Engineer: What surface of the target does the binder cover?

Analyst: A largely hydrophobic, mostly helical face of a cyclic nucleotide-binding domain-containing protein from Alphaproteobacteria, together with its N-terminus. Every structure and outcome here is a computed prediction, untested by experiment.

Engineer: The target sequence is MKLPLPVDQFIRHQPRLVISQGLPVISAGIATDQAYYLMSGKAKDISASRVKKAFDAGDMISFVAFLALDSYATDVIAKTRCEVLAIPRHVIEDQWGSEDIASWVFACSMASDVVKKQNPTMVDYVK

The starting binder is MSIKEELKIQEKMARKFLKLFFVEMNGEEAKNDPEVKKAIDEIAAESMPKFEERIKERRKKAQ

Here is the predicted structure of the unmutated complex.
């Protein structure tokens, strides 16, 4: 997902990770304590039998899960060589909508509501 | 700015995020899906009283 916010404040001074083609960018079950930003390359969510998600440069990877869940629910695999930023949650929270603090709390709440409407069985795993 | 004007800005932003969230979950077809539009309208409607309460609380602290 490309955020409708300027991302420069999130990505500044974050370490870059290089992920070889075919290796995981995100493994299901890891904690949502870091958000992942795709700097270059292509990645793919492979766990959903209904809808496969593709990610391109400039995307936050699995960002709804980051906002709504305690752990990532799906594997995301590098389709090509990827450069990825792992952004700590506190950096996202501190830099989110600097003009309106309410937007972070409500972004997380709305992401949770979307997950609940799409998958009622995941209600116990929503933050 | 009035509370009404601020709520309108918050609703517009909320609907933008909800659309992005459903597109991430369901794919690009969600952009034109009437059931997604219904879900967005429901979530936005449930959220607006919470936005209003938070705006009023913020304004009390600024006094």
């Amino acid at each position: 997902m490309k955020l409708p916010l300027p991302v420069d404040q999130f990505i500044r001074h974050q370490p870059r990770l290089v992920i070889s083609q075919g290796l995981p960018v995100i493994s299901a079950g890891i904690a949502t304590d870091q958000a992942y930003y795709l700097m270059s390359g292509k990645a793919k969510d492979i766990s959903a039998s209904r809808v496969k998600k593709a990610f391109d440069a400039g995307d936050m990877i699995s960002f709804v899960a980051f906002l709504a869940l305690d752990s990532y629910a799906t594997d995301v695999i590098a389709k090509t060589r990827c450069e990825v930023l792992a952004i700590p949650r506190h950096v996202i929270e501190d830099q989110w909508g600097s003009e309106d603090i309410a937007s972070w709390v409500f972004a997380c709440s709305m992401a949770s509501d979307v997950v609940k409407k799409q998958n009622p069985t995941m209600v116990d795993y929503v933050k | 700015m009035s509370i009404k004007e601020e709520l309108k800005i918050q609703e517009k932003m909320a609907r933008k995020f909800l659309k992005l969230f459903f597109v991430e979950m369901n794919g690009e077809e969600a952009k034109n899906d009437p059931e997604v539009k219904k879900a967005i309208d429901e979530i936005a409607a449930e959220s607006m009283p919470k936005f209003e309460e938070r705006i009023k609380e913020r304004r009390k602290k600024a006094q």

Each trial mutates the incumbent, the best binder so far. Trial 1 changes phenylalanine 21 to tyrosine and glutamate 42 to glutamine. What happens?

Analyst: Predicted binding is greatly reduced, with no reliable placement of the binder. In the incumbent, Phe21 on helix 1 nestles among the target's Met1, Val64, Leu67, Met110, Ala111 and Val114, a greasy pocket that may not suit a hydroxyl. Glutamine also gives up the salt bridge from helix 3 to target Lys117.

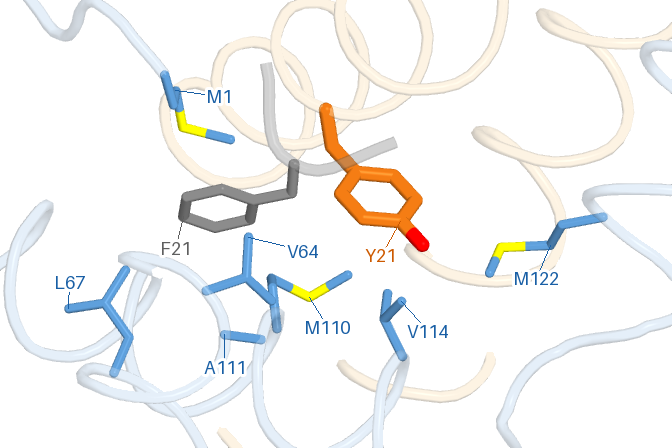
Phenylalanine 21 to tyrosine near Val64, Leu67 and Met110, with the old side chain gray, the new one orange and target residues blue. In every panel, a dashed line is a polar contact in that particular model; some don't hold up in repeat predictions, and the text doesn't count them.

Engineer: What about phenylalanine 17 to asparagine with leucine 18 to isoleucine?

Analyst: The pair scores far below the incumbent, and its position is uncertain. Phe17 normally covers the target's Pro4, Leu5 and Trp96, and Leu18 meets its Met110. Small, polar asparagine probably cannot replace the ring, while isoleucine's branching suits a helix less well.

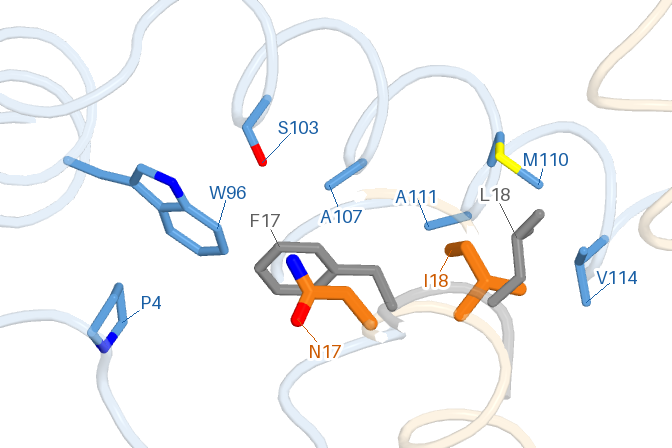
Phenylalanine 17 to asparagine and leucine 18 to isoleucine, with target Pro4, Trp96 and Met110.

Engineer: Trial 3 takes leucine 20 to arginine and phenylalanine 51 to histidine.

Analyst: Predicted affinity falls sharply. Arg20 keeps leucine's contact with target Met1 but loses Pro4, while His51 stays against target Phe106. The binder shifts, gaining a hydrogen bond to target Asp113 but slipping off Leu5. Both replacements are more polar, which may loosen the hydrophobic fit.

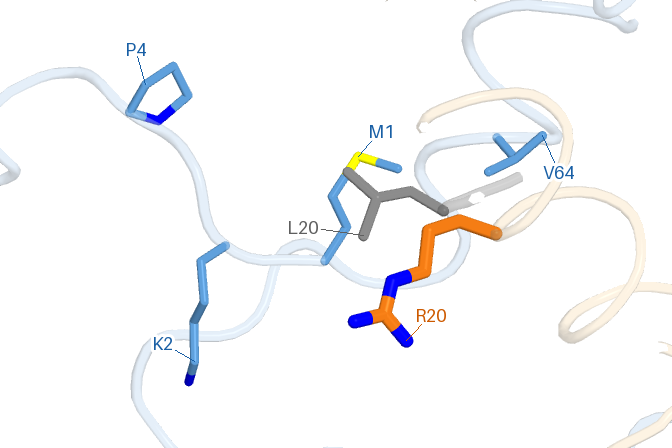
Leucine 20 to arginine beside target Met1, Lys2 and Pro4.

Engineer: And leucine 18 to lysine with phenylalanine 21 to tyrosine?

Analyst: That is predicted to bind far more weakly, without a dependable docking position. It puts a charge where leucine touches target Met110 and a hydroxyl in the neighboring pocket. Either could be costly to bury.

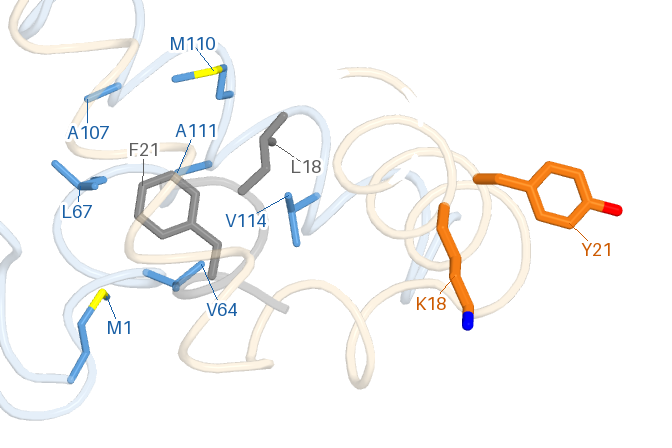
Phenylalanine 21 to tyrosine and leucine 18 to lysine, overlaid on the earlier pose near target Val64, Met110 and Val114.

Engineer: Trial 5 pairs glutamate 24 to valine with isoleucine 43 to tyrosine.

Analyst: Predicted binding is much reduced, and no convincing complex emerges. Glu24 hydrogen bonds to the backbone of the target's Phe63 and Val64, which a valine side chain cannot do. Ile43 fits against the target's Asp113, Val114 and Lys117, where tyrosine may be too bulky.

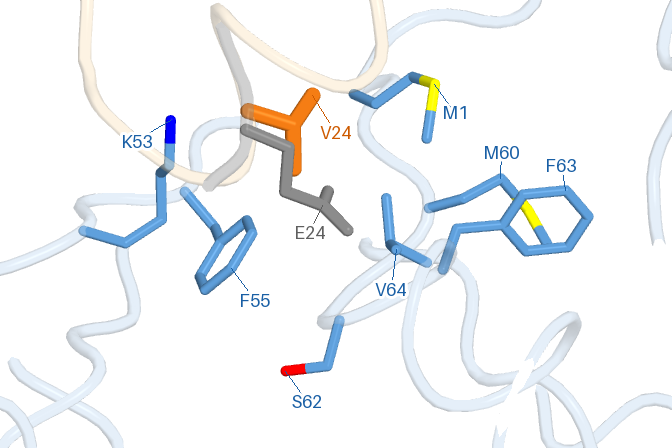
Glutamate 24 to valine, superimposed on the earlier pose beside target Ser62, Phe63 and Val64.

Engineer: How do phenylalanine 17 to leucine and phenylalanine 21 to isoleucine fare?

Analyst: They score well below the incumbent. Leu17 retains target Trp96 and picks up Ala107, but leaves Pro4 and Leu5. Ile21 no longer reaches the target's Met1, Leu67 or Met110, and the binder's Glu24 loses its bond to target Phe63. Hydrophobicity alone seems insufficient without the rings' size and shape.

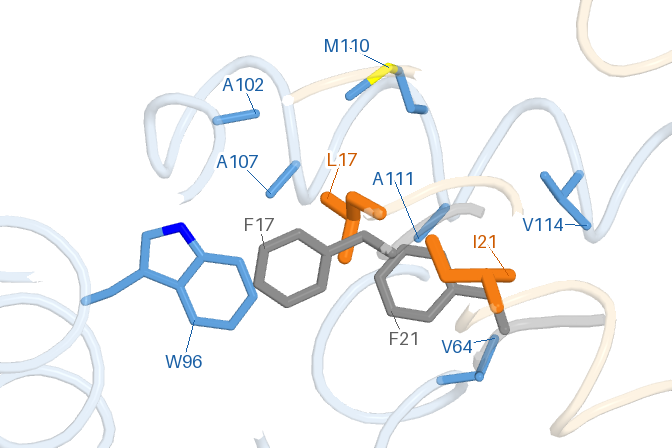
Phenylalanine 21 to isoleucine and phenylalanine 17 to leucine, with target Val64, Trp96 and Val114.

Engineer: Trial 7 has leucine 20 to phenylalanine and isoleucine 43 to arginine.

Analyst: Predicted affinity drops steeply, leaving the binding arrangement unresolved. A ring may crowd the target's Met1 and Pro4, where leucine rests. Arginine could pair with target Asp113, but it also brings positive charge near Lys117 and replaces a compact cover for Val114.

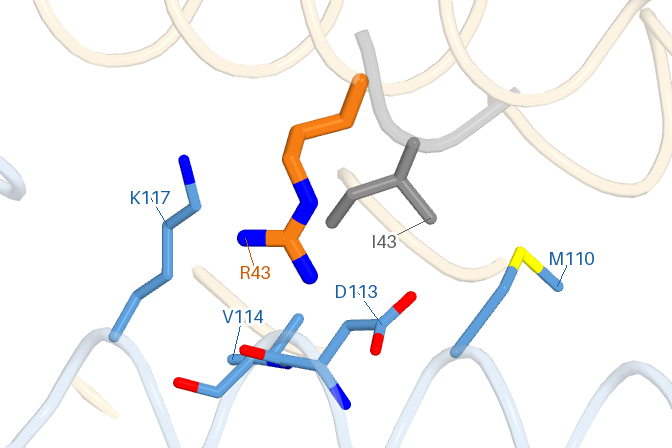
Isoleucine 43 to arginine near target Asp113, Val114 and Lys117.

Engineer: Suppose leucine 20 to phenylalanine comes with phenylalanine 22 to glutamate.

Analyst: The variant is predicted to bind much more weakly and cannot be placed with confidence. Phe22 ordinarily lies on the target's Val114 and Gln118, and a carboxylate is a poor partner for valine. The added bulk at binder position 20 may contribute too.

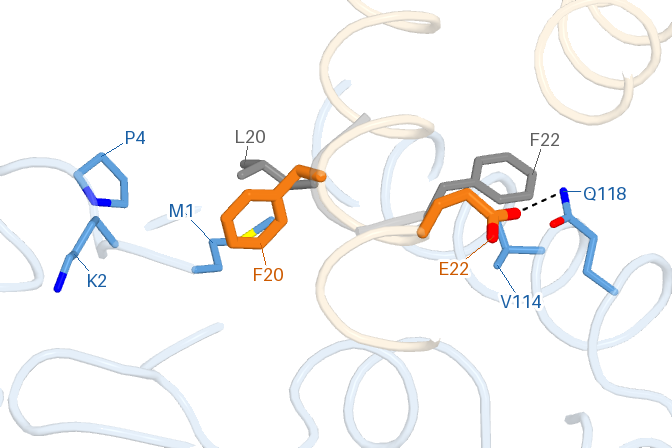
Phenylalanine 22 to glutamate and leucine 20 to phenylalanine, with target Met1, Pro4, Val114 and Gln118.

Engineer: Trial 9 changes serine 47 to histidine and arginine 54 to asparagine.

Analyst: Predicted binding is improved, so this becomes the incumbent. On helix 3, Ser47 only grazes target Met110, whereas histidine rests against it and Ser109, hydrogen bonding to the latter. Asn54 keeps arginine's contact with target Phe106 but not Ala102. The binder's Glu6 also no longer sits near the like-charged target Asp100. Histidine plausibly fills a gap, though the mutations' effects are not separated.

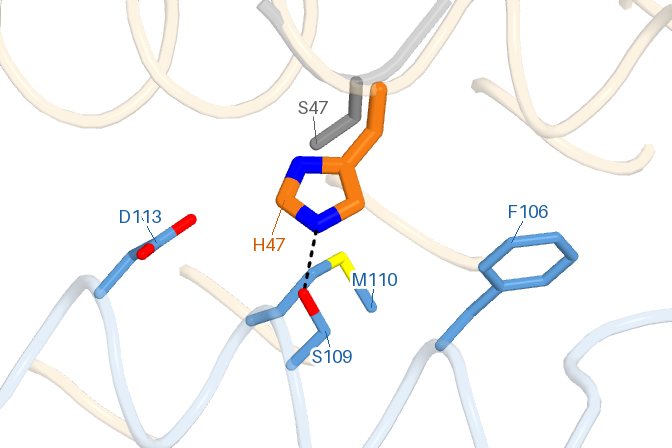
Serine 47 to histidine beside target Ser109 and Met110.

Engineer: What do methionine 13 to leucine and isoleucine 43 to valine do?

Analyst: Predicted affinity falls. Leu13 stays on target Ile101 but trades Pro4 for Ala102. Val43 touches target Met110 yet loses Val114, and the binder's Ala39 parts from target Lys117. The shorter side chains may simply cover this surface less well.

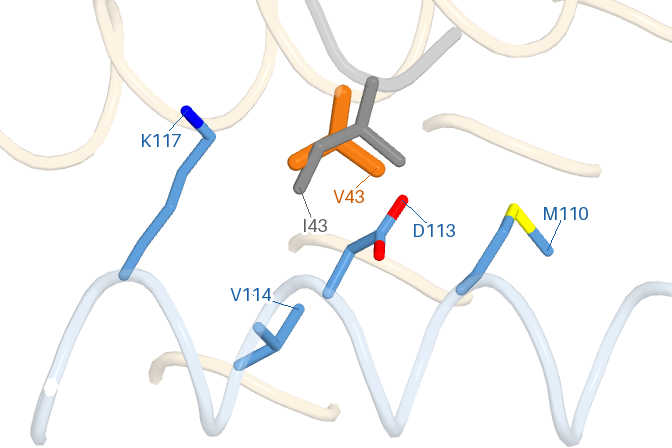
Isoleucine 43 to valine among target Met110, Asp113, Val114 and Lys117.

Engineer: Trial 11 is alanine 39 to leucine plus arginine 58 to lysine.

Analyst: Predicted binding is essentially unchanged, and the incumbent stays. Leu39 meets target Lys117 as alanine does. Lys58 forms a salt bridge with target Asp100, where the incumbent's arginine has no stable contact. Such a pair at the interface edge may add little, since water competes for both charges.

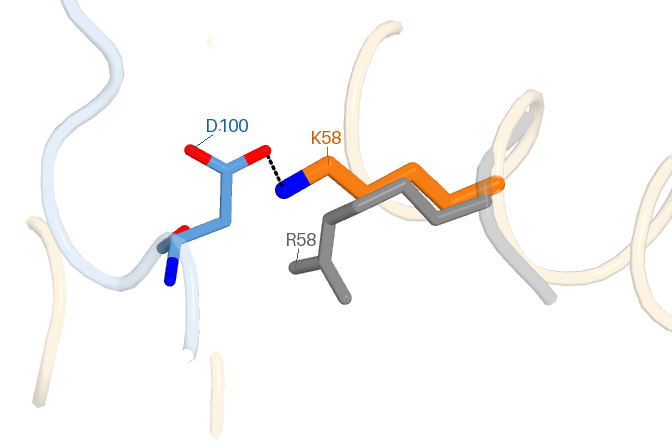
Arginine 58 to lysine with target Asp100.

Engineer: How about alanine 14 to tryptophan and phenylalanine 51 to valine?

Analyst: This design is predicted to bind more tightly and takes over as incumbent. Ala14 reaches only target Met110, while tryptophan spreads across Ser103, Phe106, Ala107 and Met110. Val51 preserves the contact with target Phe106, and the binder's Glu24 gains a backbone hydrogen bond with target Lys53. The large ring probably fills spare space, perhaps helped by the smaller valine.

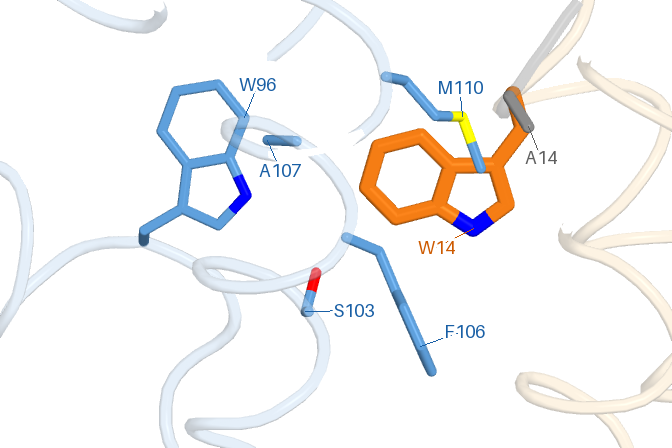
Alanine 14 to tryptophan against target Ser103, Phe106, Ala107 and Met110.

Engineer: Trial 13 takes tryptophan 14 to alanine and phenylalanine 22 to tyrosine.

Analyst: It scores below the incumbent. Ala14 is left with only target Met110, while Tyr22 holds the same target partners as phenylalanine, Val114 and Gln118. That points toward the missing tryptophan, although a cost from the hydroxyl cannot be excluded.

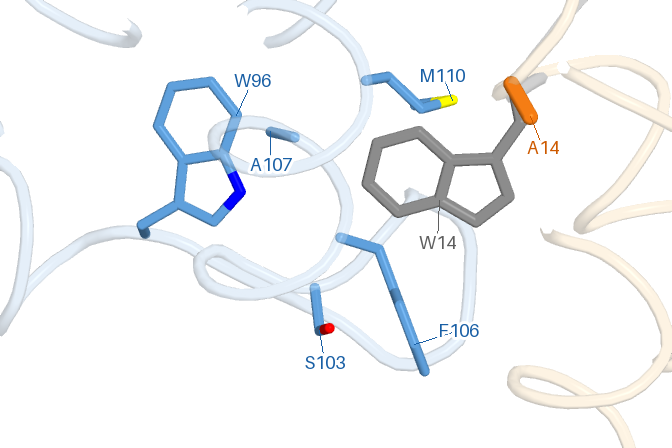
Tryptophan 14 to alanine near target Ser103, Phe106, Ala107 and Met110.

Engineer: And glutamate 42 to leucine with arginine 58 to histidine?

Analyst: Predicted affinity holds about level, so neither is kept. Leu42 gives up the salt bridge to target Lys117, while His58 settles against target Asp100, which arginine hardly reaches. That bridge appears dispensable, at least in this combination.

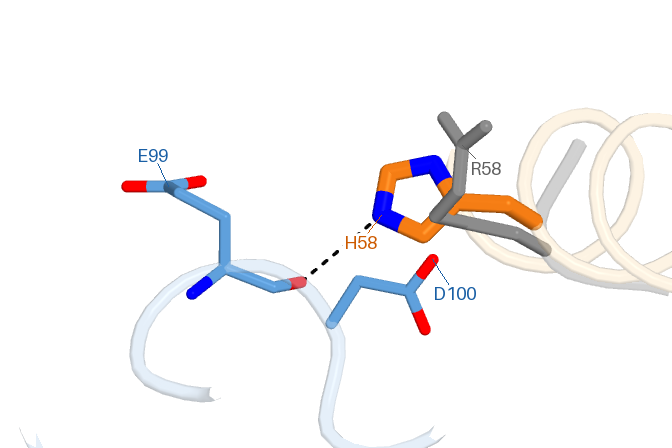
Arginine 58 to histidine near target Glu99 and Asp100.

Engineer: Trial 15 combines asparagine 26 to serine with lysine 50 to serine.

Analyst: It scores roughly even with the incumbent, which remains in place. Ser26 keeps asparagine's hydrogen bond to target Gln118 with less packing, and Ser50, like lysine, touches target Phe106. The binder's Glu24 loses its bond with target Lys53 at no evident net cost.

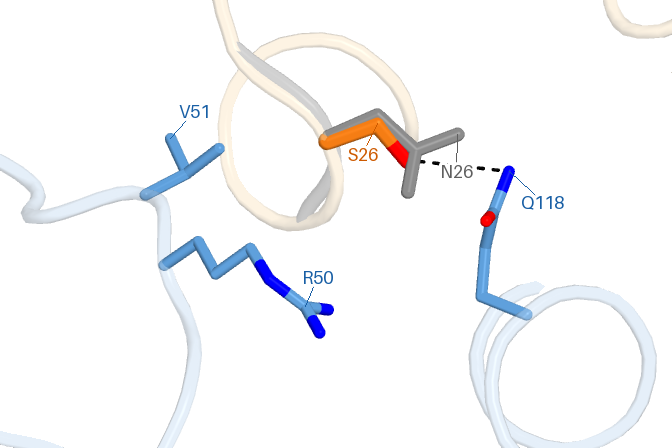
Asparagine 26 to serine beside target Gln118.

Engineer: What happens with leucine 18 to phenylalanine and phenylalanine 21 to lysine?

Analyst: Predicted binding is severely reduced, with no trustworthy orientation. Lysine would carry a charge into the pocket lined by the target's Val64, Leu67 and Met110, a likely penalty. Phe18 may also crowd that methionine.

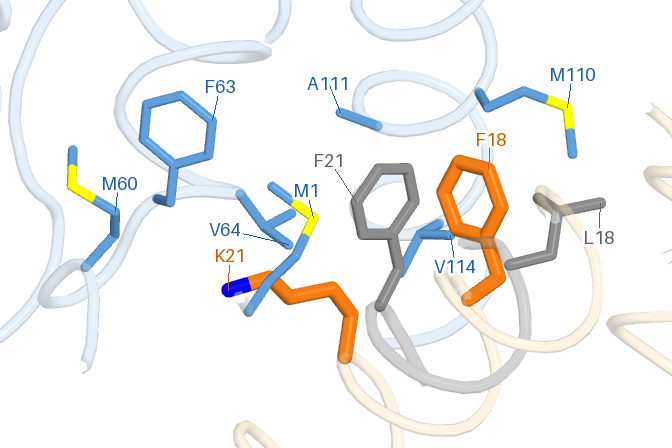
Phenylalanine 21 to lysine and leucine 18 to phenylalanine, with target Val64, Met110 and Val114.

Engineer: Trial 17 makes phenylalanine 21 to isoleucine and isoleucine 43 to tyrosine.

Analyst: Predicted affinity falls a long way. Ile21 loses the target's Met1 and Leu67, and Tyr43 keeps only Asp113, abandoning Met110, Val114 and Lys117. The binder's Phe17 moves from target Leu5 to Leu67 and Ala107. One replacement looks too small for its site and the other too large.

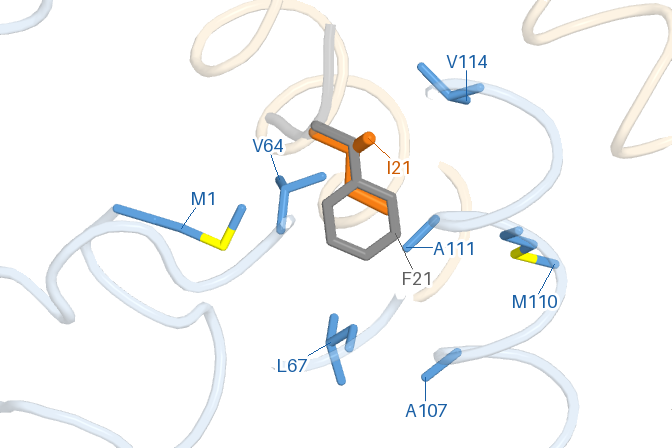
Phenylalanine 21 to isoleucine amid target Met1, Val64, Leu67 and Met110.

Engineer: What about phenylalanine 21 to tyrosine with alanine 39 to tyrosine?

Analyst: The pair is predicted to bind far more weakly. The binder relocates, with Tyr21 leaving the pocket for target Leu85, and Tyr39 exchanging target Lys117 for Val7 and Ile11. This suggests the original site cannot accommodate one or both tyrosines.

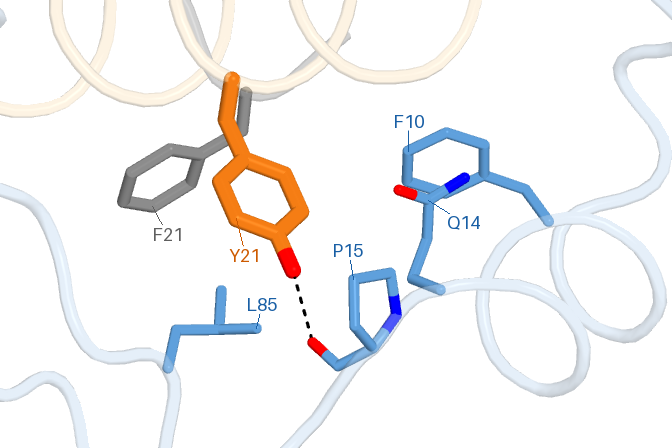
Phenylalanine 21 to tyrosine, with the old binder laid onto the new pose near target Phe10, Pro15 and Leu85.

Engineer: Trial 19 changes leucine 18 to histidine and isoleucine 43 to arginine.

Analyst: It scores far below the incumbent, and where it docks is unclear. Leu18 and Ile43 both lean on target Met110, so polar replacements probably strip away hydrophobic cover supplied by both helices.

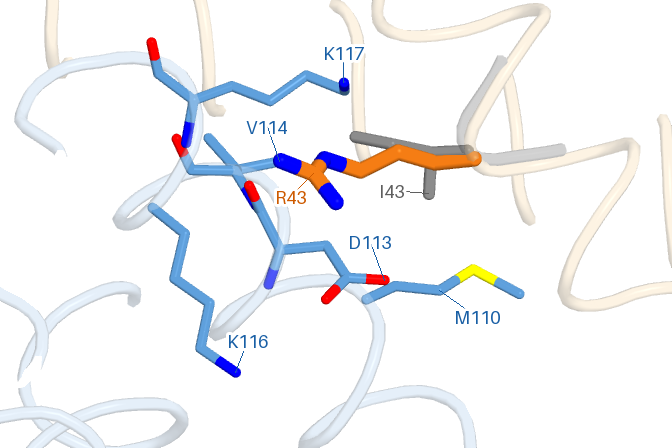
Isoleucine 43 to arginine, overlaid on the earlier pose near target Met110, Asp113 and Lys117.

Engineer: Which design is best overall?

Analyst: The one from trial 12, carrying Trp14, His47, Val51 and Asn54. It is predicted to bind far more tightly than the start, with a confidently modelled interface.

Its sequence is MSIKEELKIQEKMWRKFLKLFFVEMNGEEAKNDPEVKKAIDEIAAEHMPKVEENIKERRKKAQ

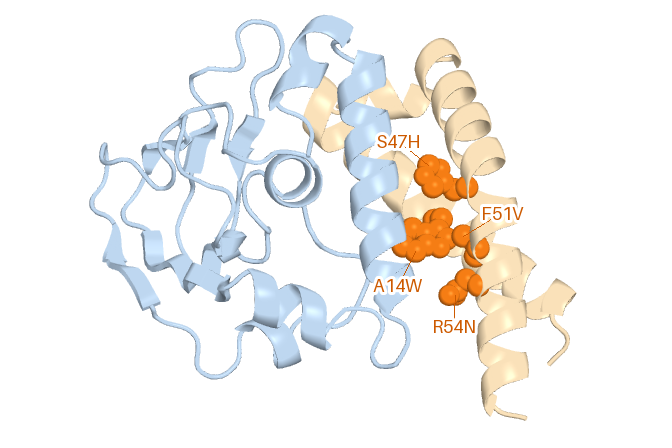
The final complex, with the target pale blue, the binder pale orange and side chains differing from the start as orange spheres.

Engineer: So what does this target want from a binder?

Analyst: Since mutations come in pairs, individual preferences are inferences. The predictions favor aromatic rings along helix 1: Phe21 in the pocket around the target's Val64, Leu67 and Met110, Phe17 over its Pro4, Leu5 and Trp96, Trp14 beside its Phe106, and Phe22 on its Val114. Around them, they favor medium aliphatic side chains at Leu18, Leu20 and Ile43, with Glu24 bonding to the target backbone and His47 to target Ser109.

Binder positions 26, 42, 50 and 58 appear tolerant, and peripheral salt bridges seem to matter little. The predictions argue against placing charge or polar groups in the hydrophobic center, shrinking the rings at 17 and 21, or enlarging the residues at 20 and 43.